Designing a nanobody against an actinomycete regulator

The target was a regulator protein from Actinomycetes, or possibly one domain of it. Its binding site was largely helical, mixing exposed hydrophobic side chains with acidic ones. It comprised a helix near the amino terminus, the loop that follows it, and a helical stretch much further along the chain. All structures and effects on binding described here were computed, and none was measured.

Target sequence: MSELEALKRVDALLDNVLPPPRVRAQLRLAAGLTQKDVADAVGVQRLAVVRWELGQSHPRRPHREVYAHLLQRLAERFPHAAEPRKRSADTGSDEGVG

The binder was a nanobody (VHH) of 121 residues, with the starting sequence: QVQLVESGGGSVQAGGSLRLSCAASGVGFNANSMGWFRQAPGKQREFVAAIGVTFGITYYADSVKGRFTITRDNAKNTMYLQMDSLKPEDTAVYYCNARTPDEDGTFQRYWGQGTQVTVSS

Predicted complex (target, then binder):
């Protein structure tokens, strides 16, 4: 794998990562948005967002990329709602999507 | 101008530890991701570790998972790579990098100068 291909792969992983389901709900609530508001912005039904925030289902393409982008924008505006509480959650943490 | 400066490289025996630092300077630095790549002699530069600034989510190459830890101090714009249980195959020049959004919705990527890590058996 070339350096350029490795960079593109790493960027895609980071750009499409989702925070834990509870942080998704925290960000939405901090912004004063309903699950329907998020669903409309992402292009899905409200029930999809409900399940996503409960960890009962996983966003798939093409909706995952839109959802990840939305949550990143919310985290920039409401950083307290995006923070995992502990420093150890940042170190060595592999918050795999699977 | 944004500049990234690595420090903490050196020589160590196998099984030892090193901690690399990557300090960012420059007005308006607001990276959305930072990471480490390394290059051994005669090889392509390869991914080591990355951290997303927004959610603190980390990723590691399989070869370093469990031995290396990437962290970031948001207040200082400094990223660290704690390297434990070092092996001779970890010998390389280590480069930090950061990706920042540009005013027109594109990204700029910055690289440090590199710091040498040498692990003797």

Residues are numbered sequentially along each chain, without an antibody numbering scheme. In the starting model, the binder's framework residues F37, R45, F47 and W111 lay along the target's first helix, between E3 and V10. The binder's CDR2 loop covered the target's L13, L14 and the adjoining loop, while arginines in CDR3 faced its D11 and D15. Each round made one or more substitutions in the best design so far, called the reference, and compared the result with it.

Round 1. R99S, in CDR3, was expected to reduce affinity sharply. The binder's R99 had rested against the target's D11 and formed salt bridges with D11 and D15. Serine is short and uncharged, and the variant could not be placed reliably on the target. A long, positive side chain therefore seemed important opposite these aspartates.

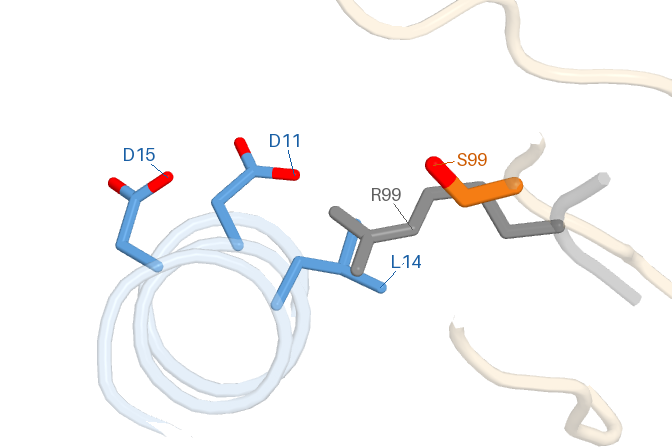
R99S beside the target's D11, L14 and D15, with the old side chain in gray, the new one in orange and target residues in blue. These views use one predicted model apiece and draw its polar contacts as dashes; the text goes by what most predictions agree on, which may be fewer bonds.

Round 2. F55Y, in CDR2, left predicted affinity about the same. The phenylalanine had occupied a mostly hydrophobic patch formed by the target's P19, L27, L71, Q72, A75 and A82. Tyrosine kept P19 and A82 and reached V17, but gave up the rest. The patch apparently accepted a similar ring in a different arrangement, and F55 was retained.

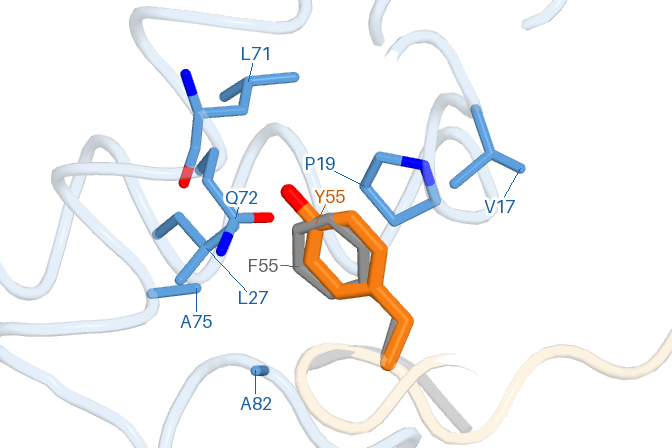
F55Y among target residues including V17, P19, L71, A75 and A82.

Round 3. F55W/R99Y came out far behind in the prediction. The pair enlarged the CDR2 ring that sat against the target's P19 and L71, and removed the CDR3 charge that paired with its D11 and D15. No dependable binding arrangement emerged. Given round 1, losing the arginine could have been enough, so the tryptophan could not be judged.

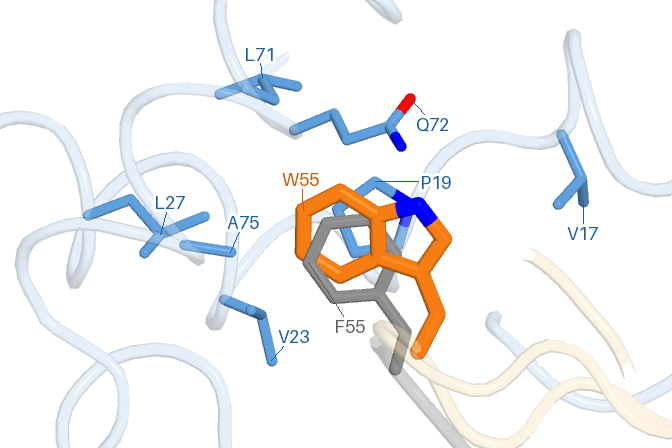
F55W with the target's V17, P19, L27, L71 and A75 nearby.

Round 4. With T58N, in CDR2, the prediction hardly moved. Neither threonine nor asparagine made a lasting contact with the target, which was consistent with a neutral exchange of small polar residues. The starting design remained the reference.

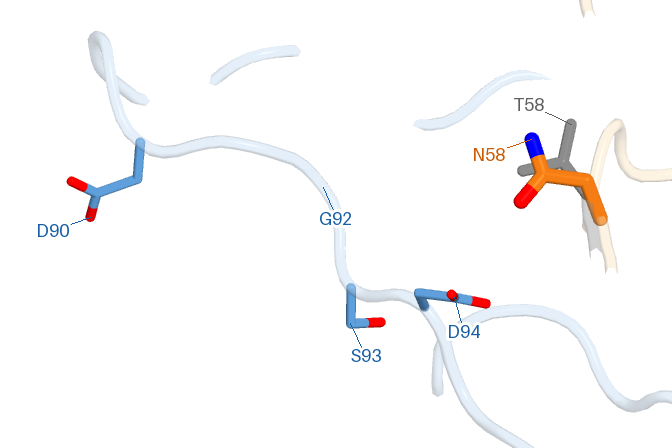
T58N shown with the target's D90, G92, S93 and D94.

Round 5. G52K, in CDR2, was expected to enhance affinity. Glycine had only grazed the target's L14. Lysine lay against the target's L14 and V17 and formed hydrogen bonds to the L14 backbone and to Q72. Its hydrocarbon stem probably covered exposed hydrophobic surface while its amino group found polar partners. Elsewhere, the binder's T54 gained contact with the target's A75, while the binder's F37 and F55 lost the target's A6 and L27, respectively. This variant became the reference.

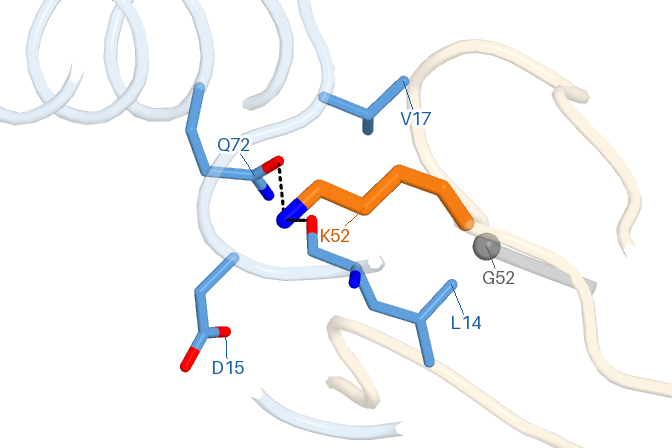
G52K next to the target's L14, D15, V17 and Q72.

Round 6. F55K/R109N fell far behind the reference in the prediction. In CDR2, a charged residue replaced the ring that contacted the target's P19, L71 and A75. In CDR3, a short amide replaced an arginine that lay against the target's L7 and formed a salt bridge with its D11. The variant had no trustworthy placement, and either substitution could have been responsible.

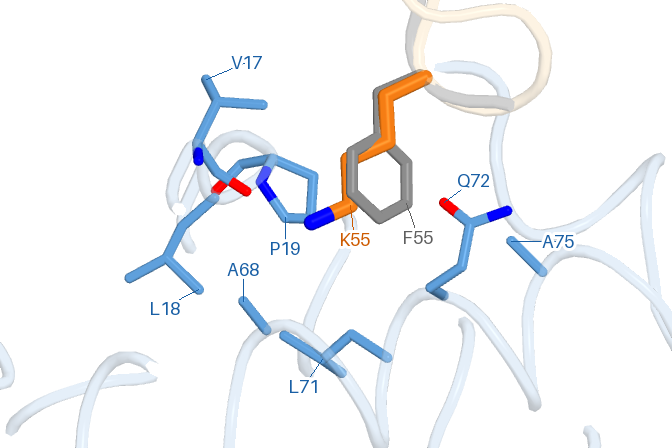
F55K, with the variant laid onto the earlier design's pose, near the target's P19, L71 and A75.

Round 7. T54S/T58P, both in CDR2, came out ahead in the prediction and was carried forward. Serine preserved the threonine's hydrogen bond to the target's Q72 but gave up its packing against Q72 and A75. Position 58 still made no persistent contact, and the binder's F37 regained the target's A6. These contacts did not readily explain the gain. Proline may have stiffened the loop, but neither substitution was tested alone.

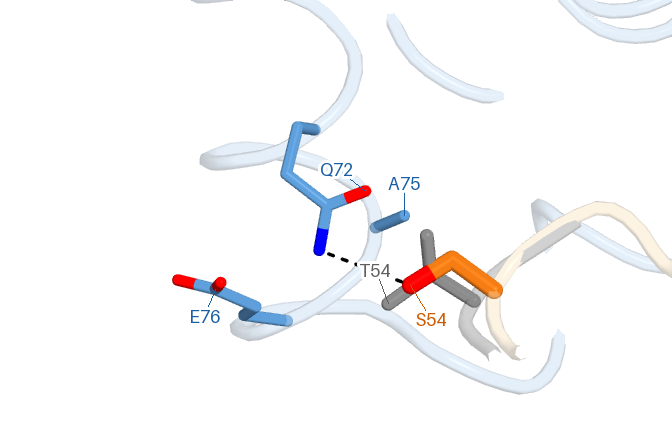
T54S beside the target's Q72, A75 and E76.

Round 8. G28D/S33T, both in CDR1, was also expected to enhance affinity. Position 28 stayed clear of the target. At position 33, serine had only brushed the target's L14, whereas threonine, with its extra methyl group, settled against it. The backbone of the binder's N30 gained a hydrogen bond to the target's Q72, although the binder's K52 lost its own bond to that residue. The binder's framework R72 also formed a salt bridge with the target's E83. Better coverage of the leucine was a plausible contribution, but the credit belonged to the pair, and both entered the reference.

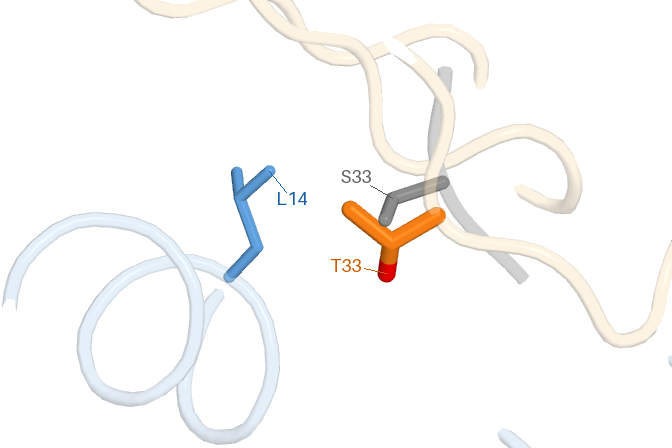
S33T alongside the target's L14.

Round 9. A large drop in affinity was expected from R109K, in CDR3. Arginine had lain against the target's L7 and formed a salt bridge with its D11, whereas lysine made only glancing contact with the target's L4, L7 and D11. The binder's F37 also lost the target's E3, and a restored hydrogen bond from the binder's K52 to the target's Q72 did not compensate. Positive charge alone was apparently insufficient. The reach and flat guanidinium group of arginine probably let it serve both the leucine and the aspartate.

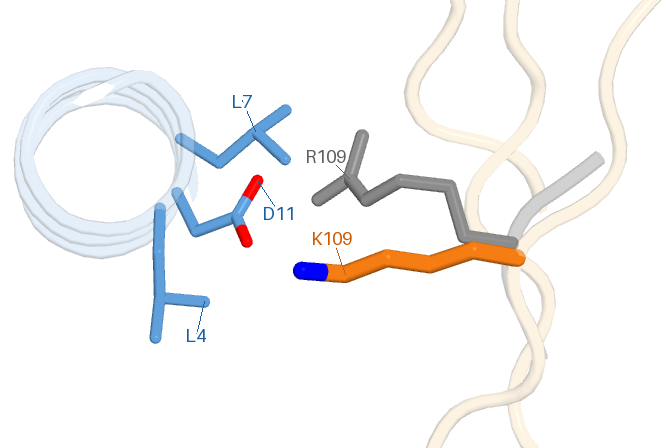
R109K with the target's L4, L7 and D11.

Round 10. D104F, in CDR3, made no appreciable difference to predicted affinity. Neither side chain engaged the target in a sustained way, so the new ring had no evident partner. The binder's F55 lost contact with the target's A75, and the reference was unchanged.

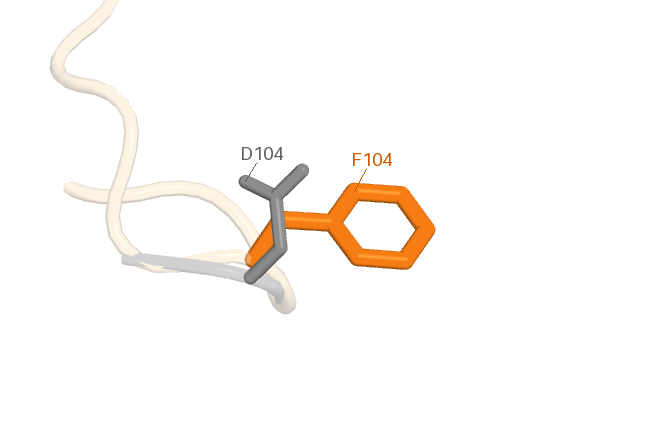
D104F, with no target residue close enough to be drawn.

Round 11. K52Y, in CDR2, was expected to reduce affinity greatly. Tyrosine contacted the target's V17 and Q72 but lost both the packing and the backbone hydrogen bond that lysine had made with the target's L14. The binder's N30 and S54 also lost their hydrogen bonds to the target's Q72. New contacts from the binder's N30 and F55 to the target's P79 and V17/L18, respectively, did not offset this. The rigid ring seemed to disturb a polar network that flexible lysine had fitted.

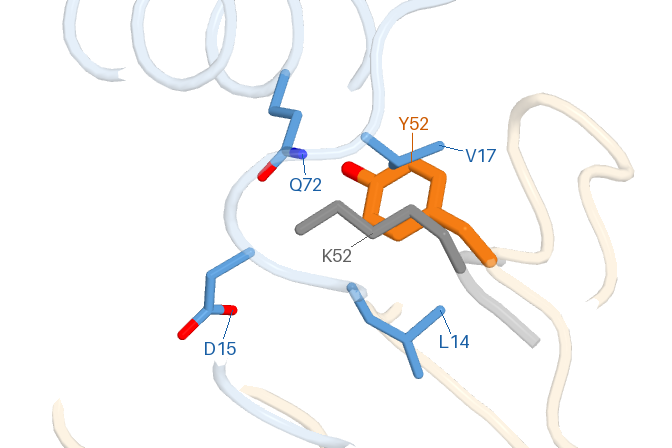
K52Y near the target's L14, D15, V17 and Q72.

Round 12. The prediction put S54Y, in CDR2, far behind. Tyrosine lay against the target's A75 and E76 but sacrificed the serine's hydrogen bond to its Q72. The binder's N30 lost its bond to the same glutamine, and the binder's K52 gained one while leaving the target's V17. Both serine and threonine had made the bond from position 54, suggesting that it suited a hydroxyl held close to the backbone.

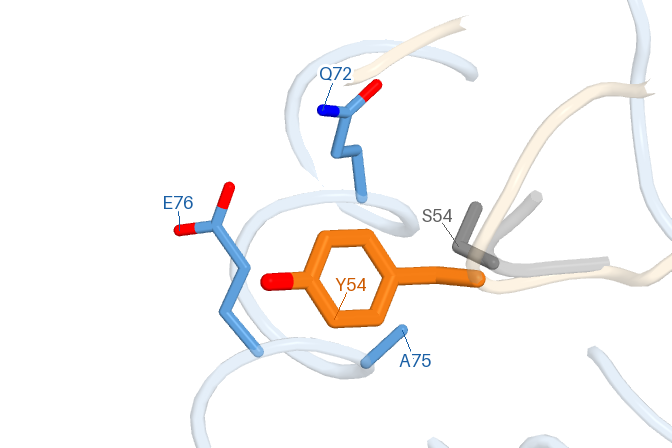
S54Y with the target's Q72, A75 and E76.

Round 13. I51P/F55L, both in CDR2, was expected to reduce affinity severely. The isoleucine had scarcely reached the target's L14, while the phenylalanine had contacted its P19, L71 and A75. The variant yielded no reliable complex. Proline may have distorted the strand leading into the loop, or leucine may have filled the patch poorly, and the two effects could not be separated.

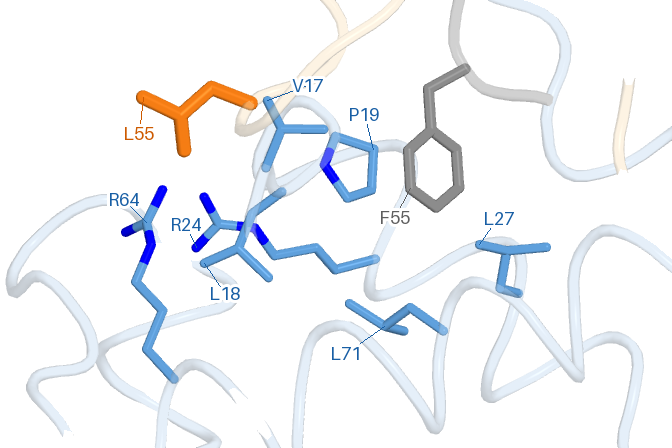
F55L, with the variant laid onto the earlier design's pose, near the target's V17, P19, L27 and L71.

Round 14. N30I, in CDR1, came out ahead in the prediction. The hydrogen bond to the target's Q72 survived, since it came from the binder's backbone. Isoleucine added packing against the target's E76 and P79, probably because a branched hydrocarbon suited the proline ring and the glutamate's stem better than an amide did. The variant became the new reference.

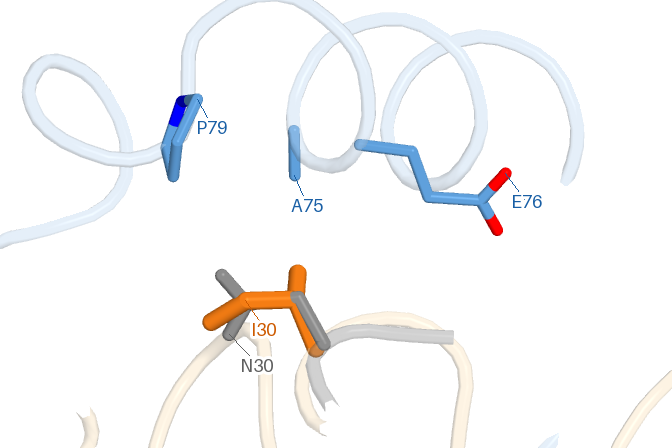
N30I beside the target's A75, E76 and P79.

Round 15. F55I, in CDR2, was expected to reduce affinity. Isoleucine kept contact with the target's P19 but no longer reached its L71 or A75. The binder's K52 gained hydrogen bonds to the backbone of the target's D15 and V17, while the binder's N74 lost one to the target's E83. Since tyrosine had been tolerated in round 2, this position seemed to prefer an aromatic ring to a smaller, branched side chain.

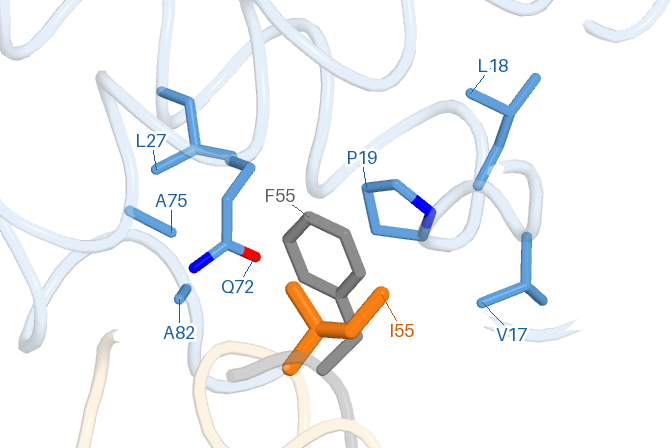
F55I among target residues including V17, P19, L27 and A75.

Round 16. S54P/F55W, both in CDR2, finished far behind in the prediction. Proline touched the target's Q72 but could not make the serine's hydrogen bond. Tryptophan kept the target's P19, L71 and A75 and added V17, L27 and Q72, while the binder's A31 lost the target's E76. Broader contact thus did not guarantee a better design. The missing hydrogen bond, a strained loop or the larger ring could each have contributed.

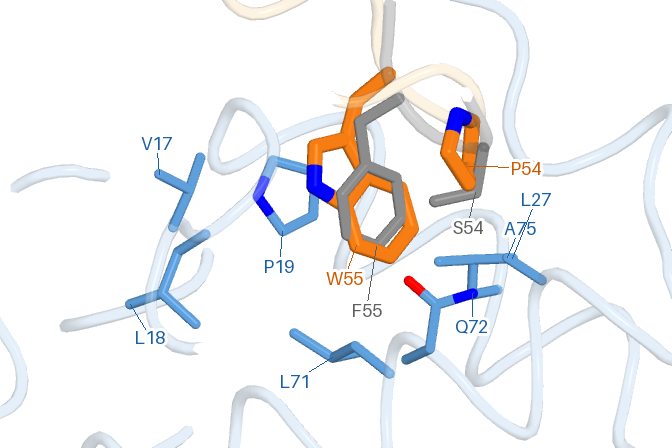
S54P/F55W with the target's V17, P19, L27, L71, Q72 and A75.

Round 17. For K52N/F55I, both in CDR2, a large reduction in affinity was expected. Like lysine, asparagine contacted the target's L14 and V17 and bonded to the L14 backbone, while isoleucine met the target's P19 and Q72. However, the binder shifted, its I30 and A31 leaving the target's E76 and its F37 leaving the target's E3. The loss exceeded that of F55I alone, suggesting that the shorter, neutral asparagine added a cost in this combination.

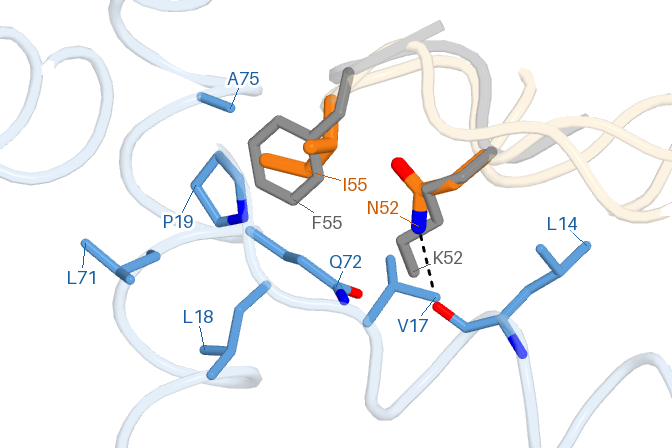
K52N/F55I near the target's L14, V17, P19, L71 and Q72.

The best design was that of round 14, carrying G28D/N30I/S33T/G52K/T54S/T58P. It came out far ahead of the starting design in the prediction, and its interface was modelled with confidence.

Final sequence: QVQLVESGGGSVQAGGSLRLSCAASGVDFIANTMGWFRQAPGKQREFVAAIKVSFGIPYYADSVKGRFTITRDNAKNTMYLQMDSLKPEDTAVYYCNARTPDEDGTFQRYWGQGTQVTVSS

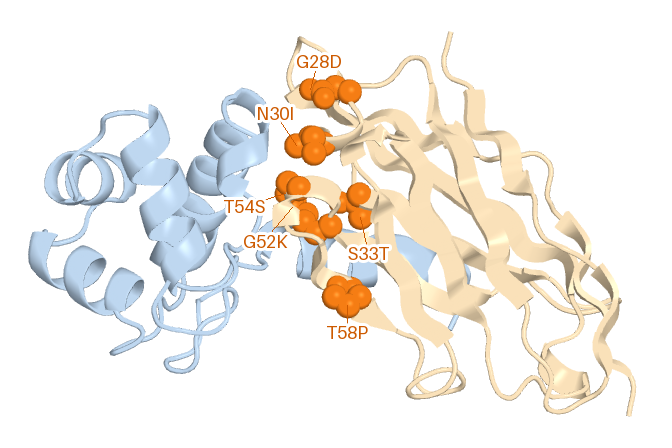
The whole final complex, with the target in pale blue, the binder in pale orange and side chains that differ from the start as orange spheres.

Against this target, the predictions favored a binder that matched both the acidic and the hydrophobic residues of the first helix. Arginines at binder positions 99 and 109 served the target's D11 and D15, and even lysine was a poor replacement at 109. The binder's F37, R45, F47, Y59 and W111 covered the target from E3 to L13, and its R72 and N74 met the target's E83, although none of these was varied.

In the binder's CDR2, the predictions favored a long, flexible lysine at 52 for the target's L14 and V17, a small hydroxyl side chain at 54 for its Q72, and phenylalanine or tyrosine at 55 for the patch around its P19. In CDR1, they favored isoleucine at 30 against the target's E76 and P79. Binder residues D28, T33, S54 and P58 were supported only as members of pairs. The changes to avoid were replacing either CDR3 arginine, putting a bulky ring at 52 or 54, and giving up the ring at 55.